Mutating a minibinder against a DUF1850 protein

The target was the DUF1850 domain-containing protein of Halalkalibacter oceani.

Target sequence: MKGRLFIVLLCLTACADSGEMTLVVQHQENYEIYKEVQHLKAGDTFSLMWVHSVEHTPWRETYQLTDDGELELIETAFQSFGAGVPHQKGEMTVEHGEVIVRNLDERIDALRWIHSHHVGFELMVDGEPVFQAEDLPHFEKIEIRALPN

Starting binder sequence: QASEEEWDEVEDDLDDAIENADTVEEALGMLDESPYFKVIYMNPGNRPPTVTISLPPEFGGLELDLVGDEVESLEDFLEGLAEFKARVREFRNQ

This is the structural model for those sequences.
Amino acid sequence: MKGRLFIVLLCLTACADSGEMTLVVQHQENYEIYKEVQHLKAGDTFSLMWVHSVEHTPWRETYQLTDDGELELIETAFQSFGAGVPHQKGEMTVEHGEVIVRNLDERIDALRWIHSHHVGFELMVDGEPVFQAEDLPHFEKIEIRALPN
Amino acid sequence: QASEEEWDEVEDDLDDAIENADTVEEALGMLDESPYFKVIYMNPGNRPPTVTISLPPEFGGLELDLVGDEVESLEDFLEGLAEFKARVREFRNQ
Repeated sequence: MKGRLFIVLLCLTACADSGEMTLVVQHQENYEIYKEVQHLKAGDTFSLMWVHSVEHTPWRETYQLTDDGELELIETAFQSFGAGVPHQKGEMTVEHGEVIVRNLDERIDALRWIHSHHVGFELMVDGEPVFQAEDLPHFEKIEIRALPN
Repeated sequence: QASEEEWDEVEDDLDDAIENADTVEEALGMLDESPYFKVIYMNPGNRPPTVTISLPPEFGGLELDLVGDEVESLEDFLEGLAEFKARVREFRNQ
């Protein structure tokens, strides 16, 4: 470590490894953490999926992590034109029986919902499930948030 | 196709929420306990909250979508439920 002036600079800026983030799934009020996904970066995505109706048609929202720890909604996909259709923004296409809306230009600090075992909420990261509905408490206020590592 | 008993139970479950809930969350919980309704509540914080309440295909696949003040105000929420009940009854009576 004889490049010590250089080391001091590098060690102080090693906190710039702040490019890594942890996705947390936690309770909105008491902050109990149910799940974590570590080693994520800006540009990484996750999808929250659920079954919108008993026709068993999935609804999916895909979010992208941003440099400042926000979540950008980049895609919504659904199969029914019911009341849940996005209201104002985006470009709509139909692909393999799904309606997909992109370019939504919406950022949020956390994705919040009331969890239900009856709706089949599932979180996917890199095509791998992080939780299924049964893993989280029924009818509790849950949030997904990206935290700096 | 839903039976008359099932339709009665759907309408009863709506009535129970409309008549007895003191908060939007309580109304959602009552409907969530019903075997017929699916309830989705999303509140991302930077955009208005939304509620979707849906019935399965044998009940016409009817859905109610509420946004913003229709979710945050109990009065507006219950008015939305009452309008949804009217749609349910209209479909039932076709």

Every structure and outcome here was computed, so each verdict is a prediction that no assay has tested.

Round 1 made G29A in the binder's second helix, where the glycine only grazed target F139. The binder was predicted to bind about as before, and the starting design remained the running best. The new methyl group rested against F139, but this small nonpolar contact apparently added little.

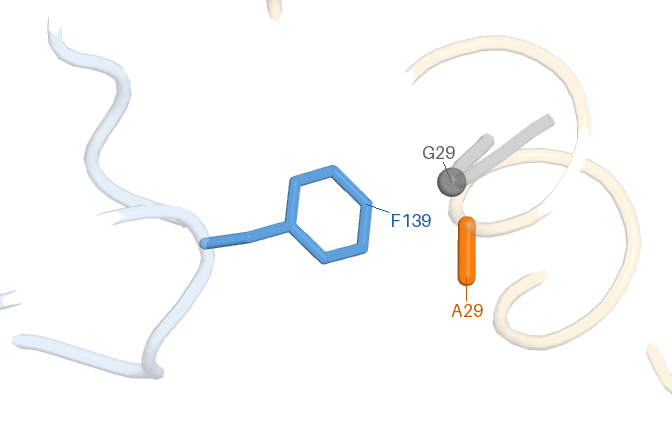
G29A beside target F139, with the old side chain in gray, the new one in orange and target residues in blue. The close-ups each come from a single predicted structure, whose polar contacts are dashed; only those that persist from model to model count as bonds in the text.

Round 2 combined Y41F and G45Y. Binder Y41, in the first strand, lay against target I114 and paired with it through backbone hydrogen bonding, while G45, in the following loop, brushed target R112. The predicted effect on binding, judged against the running best, was a reduction. F41 kept the tyrosine's contacts, and Y45 met target D109 and R112 and bonded to the A110 backbone. These contacts do not explain the loss, though the loop may need glycine's flexibility.

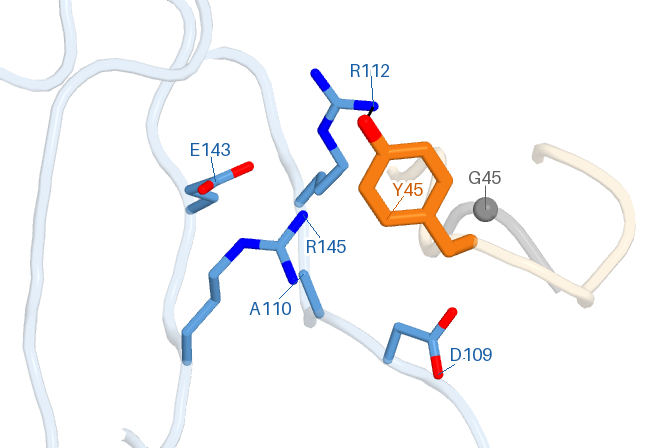
G45Y with target D109, A110, R112, E143 and R145.

Round 3 tried M42L and N43S in the same strand. Binder M42 nestled against target W113 and F121, and N43 paired its backbone with target R112. Predicted affinity was neither raised nor lowered appreciably. L42 leaned on target W50 instead, S43 kept the pairing, and binder G45 gained a backbone bond to target A110. Leucine probably just traded one aromatic neighborhood for another.

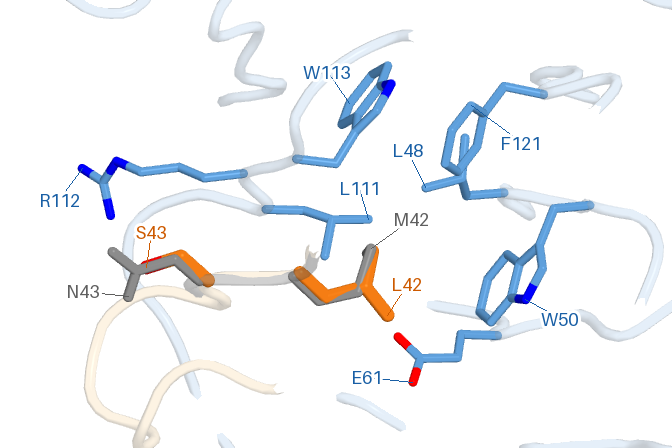
M42L and N43S with target W50, R112, W113 and F121.

Round 4 paired N43S, again at the residue bonded to target R112, with L64M, at a third-strand position with no lasting target contact. The variant was expected to attach with roughly equal firmness. M64 stayed out of contact, the R112 pairing survived, and the bond from binder G45 to target A110 reappeared. Position 43 seemed to work through its backbone, which would leave its side chain some freedom.

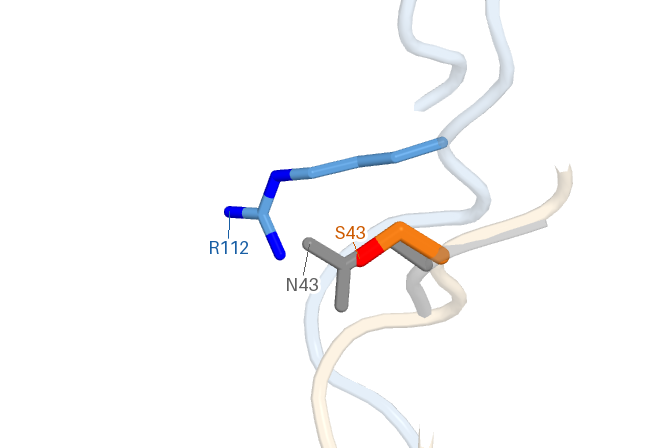
N43S beside target R112.

Round 5 brought together N46Y, P56F and V67Y. Binder N46, in a loop, hydrogen-bonded to the backbone of target R107 and touched I108, whereas P56 and V67 had no regular partners. All told, the variant was predicted to bind more weakly. Y46 gave up the R107 bond for one to target E61 and lay among L73, E106 and I108. F56 found no partner, and Y67 skimmed target A83 and G84. The lost backbone bond may have mattered, but any of the mutations could have been responsible.

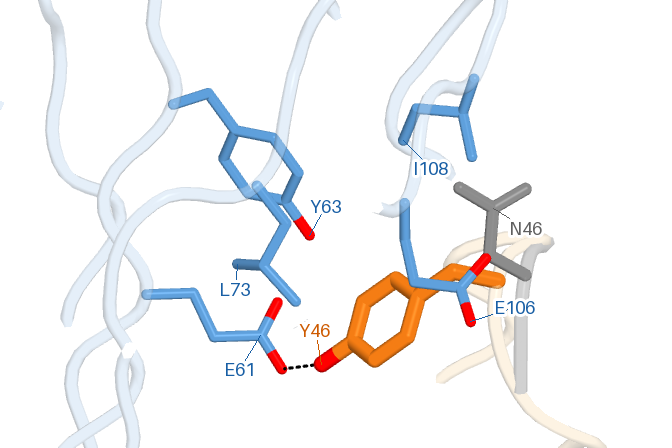
N46Y with target E61, L73, E106 and I108, the old binder laid onto the new pose.

Round 6 introduced L28Y and P44L. Binder L28, in the second helix, sat against target F139, and P44, at the end of the first strand, against target I108. The binder was now predicted to bind far less readily. It could not be placed reliably on the target, so no new contacts could be read. A bulkier residue beside F139 or a change in the strand's shape might have been the cause.

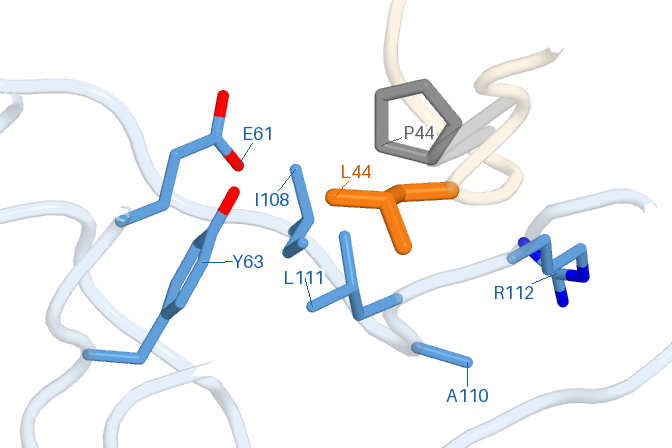
P44L with target E61, Y63, I108 and L111, the variant laid onto the earlier design's pose.

Round 7 made E63D and D65N in the third strand. Binder E63 hydrogen-bonded to target H52, and D65 rested on target A83. The computed effect on binding was essentially neutral. The shorter D63 lost the histidine bond, and both new residues made only glancing contact with A83, suggesting that this edge of the interface contributed little.

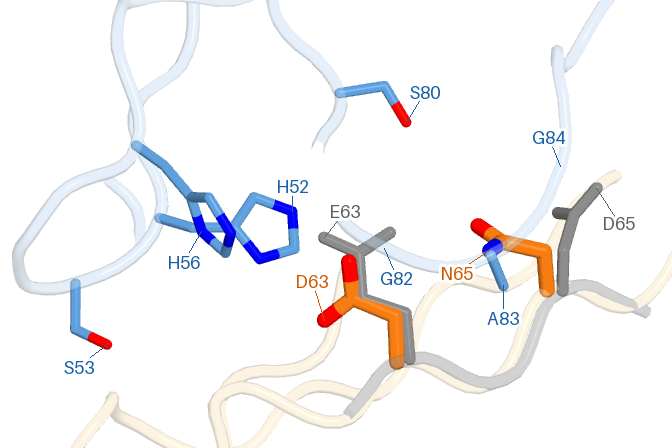
E63D and D65N with target H52, S53, A83 and G84.

Round 8 tested G29I and R47I. Binder G29 lay just within reach of target F139, while the loop residue R47 formed salt bridges with target E61 and E106 and a hydrogen bond with Y63. Predicted affinity was sharply lowered, and no trustworthy complex emerged. Isoleucine might have crowded a site where alanine had fitted, or removing the charge might have left the glutamates unpartnered. This round could not separate the two.

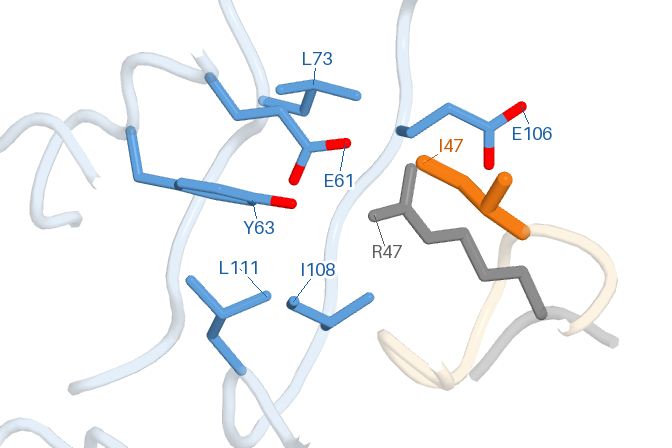
R47I with target E61, Y63, E106 and I108.

Round 9 combined K38L and P57R. Binder K38, in the first strand, touched target S53, and the loop residue P57 grazed target V54. Carrying both, the binder was expected to attach more firmly, and it became the running best. L38 spread across target S53, V54, H118 and V119, and R57 formed a salt bridge with target E55. Leucine plausibly suited the valine-lined patch better than a charged lysine, although the new ion pair may also have helped.

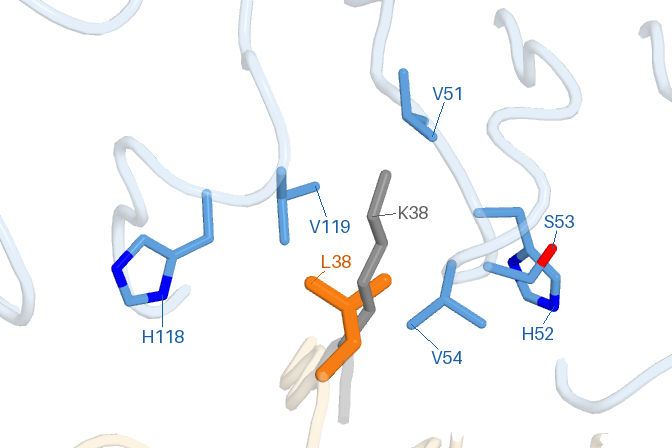
K38L with target S53, V54, H118 and V119.

Round 10 made E90A in the binder's third helix, where the glutamate had no persistent target contact. The variant was predicted to bind much as the running best did, and was set aside. The alanine found no partner either, as suits a position outside the interface.

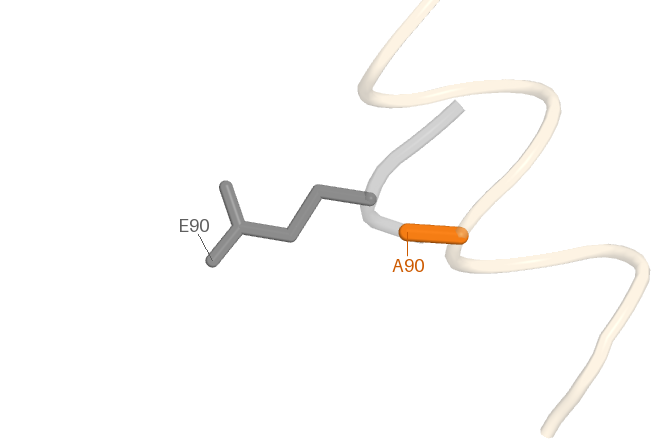
E90A, with no target residue close enough to be drawn.

Round 11 joined I40T, N43Q and R47L. Binder I40 lay against target H52 and V119, N43 paired with target R112, and R47 engaged target E61, Y63 and E106. This binder was predicted to bind more readily and became the running best. T40 retained V119, Q43 kept the backbone pairing, and L47 exchanged the polar network for contact with target I108, which binder N46 ceased to touch. Binder G45 gained backbone bonds to target A110 and R112.

A better-seated loop may have helped, though the A110 bond had appeared before without benefit, and no single mutation could be credited. The salt bridges of R47 were evidently dispensable here, so lost charge alone was a doubtful explanation for round 8.

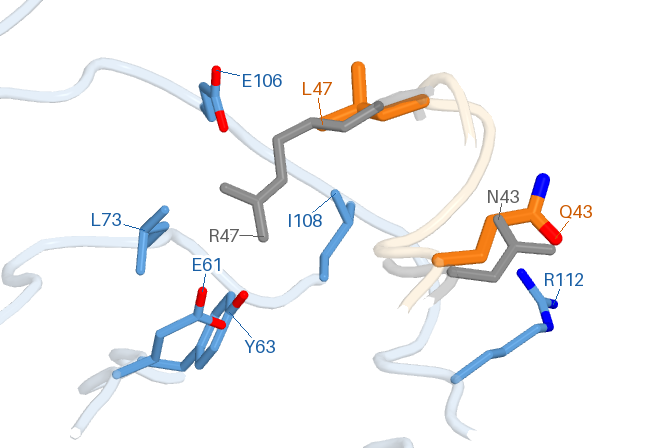
R47L and N43Q with target E61, Y63, E106, I108 and R112.

Round 12 tried L38V, M42Y and T52Y. Binder L38 contacted target H118 and V119, M42 sat among target W50, L111, W113 and F121, and T52, in the second strand, touched target H52. The predicted effect was a reduction in binding. V38 hardly reached its partners, Y42 kept only the tryptophans, and Y52 stayed against H52. Valine may have been too short, or tyrosine too rigid and polar for the pocket that methionine had filled.

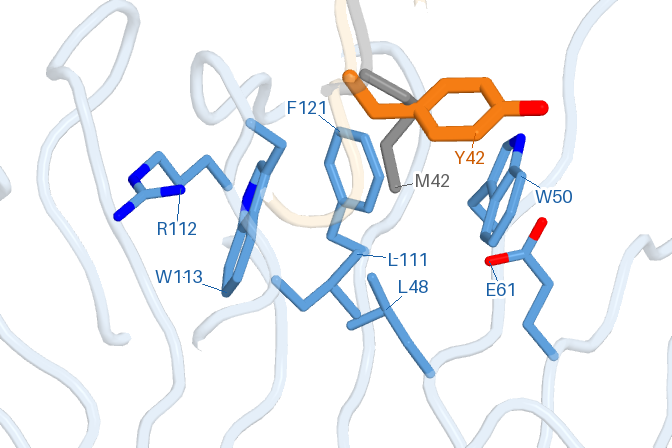
M42Y with target W50, L111, W113 and F121.

Round 13 made P44R alone, replacing the proline that rested on target I108. Predicted affinity was raised, and the variant became the running best. R44 lay along target I108 and L111 and formed a salt bridge with E61, which had lost its arginine partner in round 11. Arginine likely fitted because its hydrocarbon stem could cover the nonpolar residues while its charged tip reached the glutamate. Proline was therefore not essential here, although round 6 had used leucine in a different background.

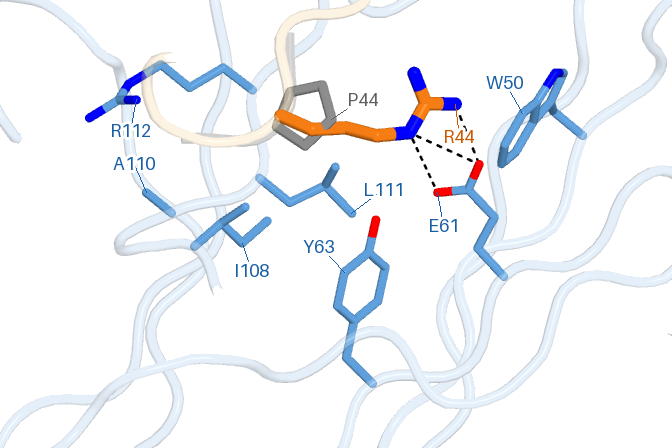
P44R with target E61, I108 and L111.

Round 14 introduced L38Q, L47R and L55A. Binder L38 touched target V51, S53, H118 and V119, while L47 and L55 only brushed target E106 and V54, respectively. The variant was expected to attach about as firmly and was not kept. Q38 hydrogen-bonded to the V51 backbone and still met S53 and V119, R47 regained a salt bridge with E106, and A55 fell out of contact. Binder L28 also slipped off target F139. Polar gains may have balanced lost packing.

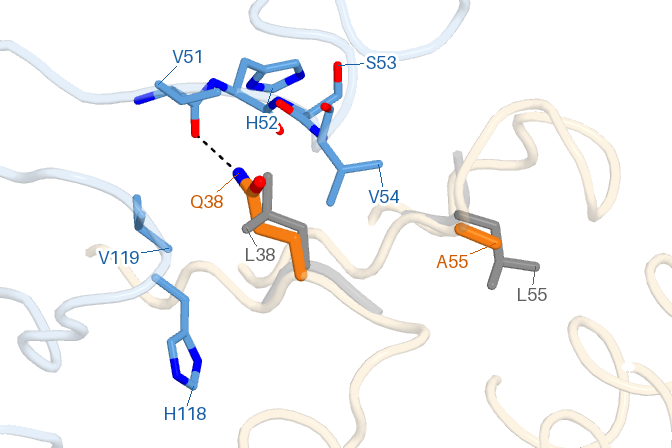
L38Q and L55A with target V51, S53, V54, H118 and V119.

Round 15 made E25S in the second helix, where the glutamate formed a salt bridge with target K141. All told, the variant was predicted to bind little differently and was not adopted. S25 merely grazed target F139, binder L28 lost its contact there, and binder R57 re-formed its bridge to target E55. The K141 bridge was probably worth little, or its loss was offset.

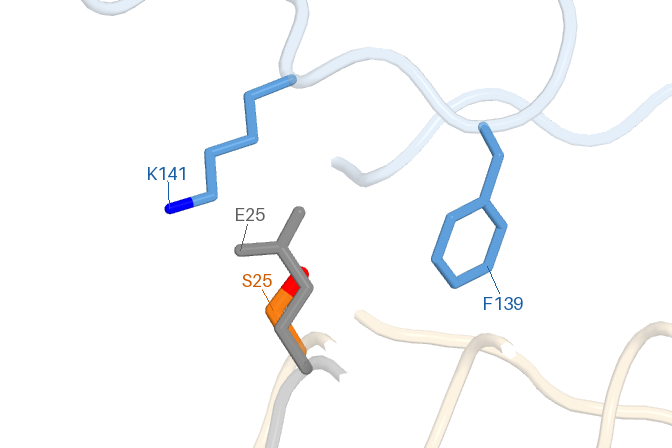
E25S with target F139 and K141.

The best design overall came from round 13 and carried K38L, I40T, N43Q, P44R, R47L and P57R. It was predicted to bind far better than the starting design, with a confidently modelled interface.

Final binder sequence: QASEEEWDEVEDDLDDAIENADTVEEALGMLDESPYFLVTYMQRGNLPPTVTISLPREFGGLELDLVGDEVESLEDFLEGLAEFKARVREFRNQ

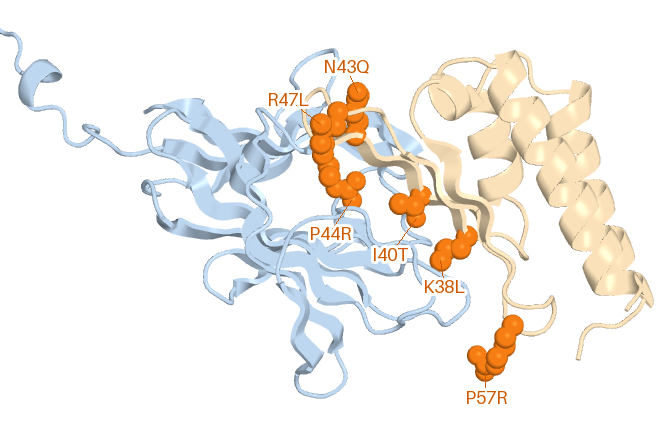
The whole final complex, with the target in pale blue, the binder in pale orange and the side chains that differ from the start as orange spheres.

For this target, the predictions favor a binder whose first strand and following loop pair backbone to backbone with the target: Y41 with I114, Q43 with R112 and G45 with A110. Along that strand they favor a flexible nonpolar residue at 42 against target W50, L111 and W113, and, on the cleanest evidence, an arginine at 44 that covers target I108 and L111 and reaches E61. Position 38 seems to need an uncharged side chain long enough to reach target S53 and V119, such as leucine or perhaps glutamine. In the modelled complex, the second helix adds L28 and D32 against target F139, with D32 hydrogen-bonding to target H118 and H138.

The polar contacts of binder positions 25, 47 and 63 appeared replaceable. The predictions argue against bulky residues at 28 and 29, tyrosine at 42, 45 or 46, and valine at 38, though each was tried only alongside other mutations and so remains a suspect rather than an established cause.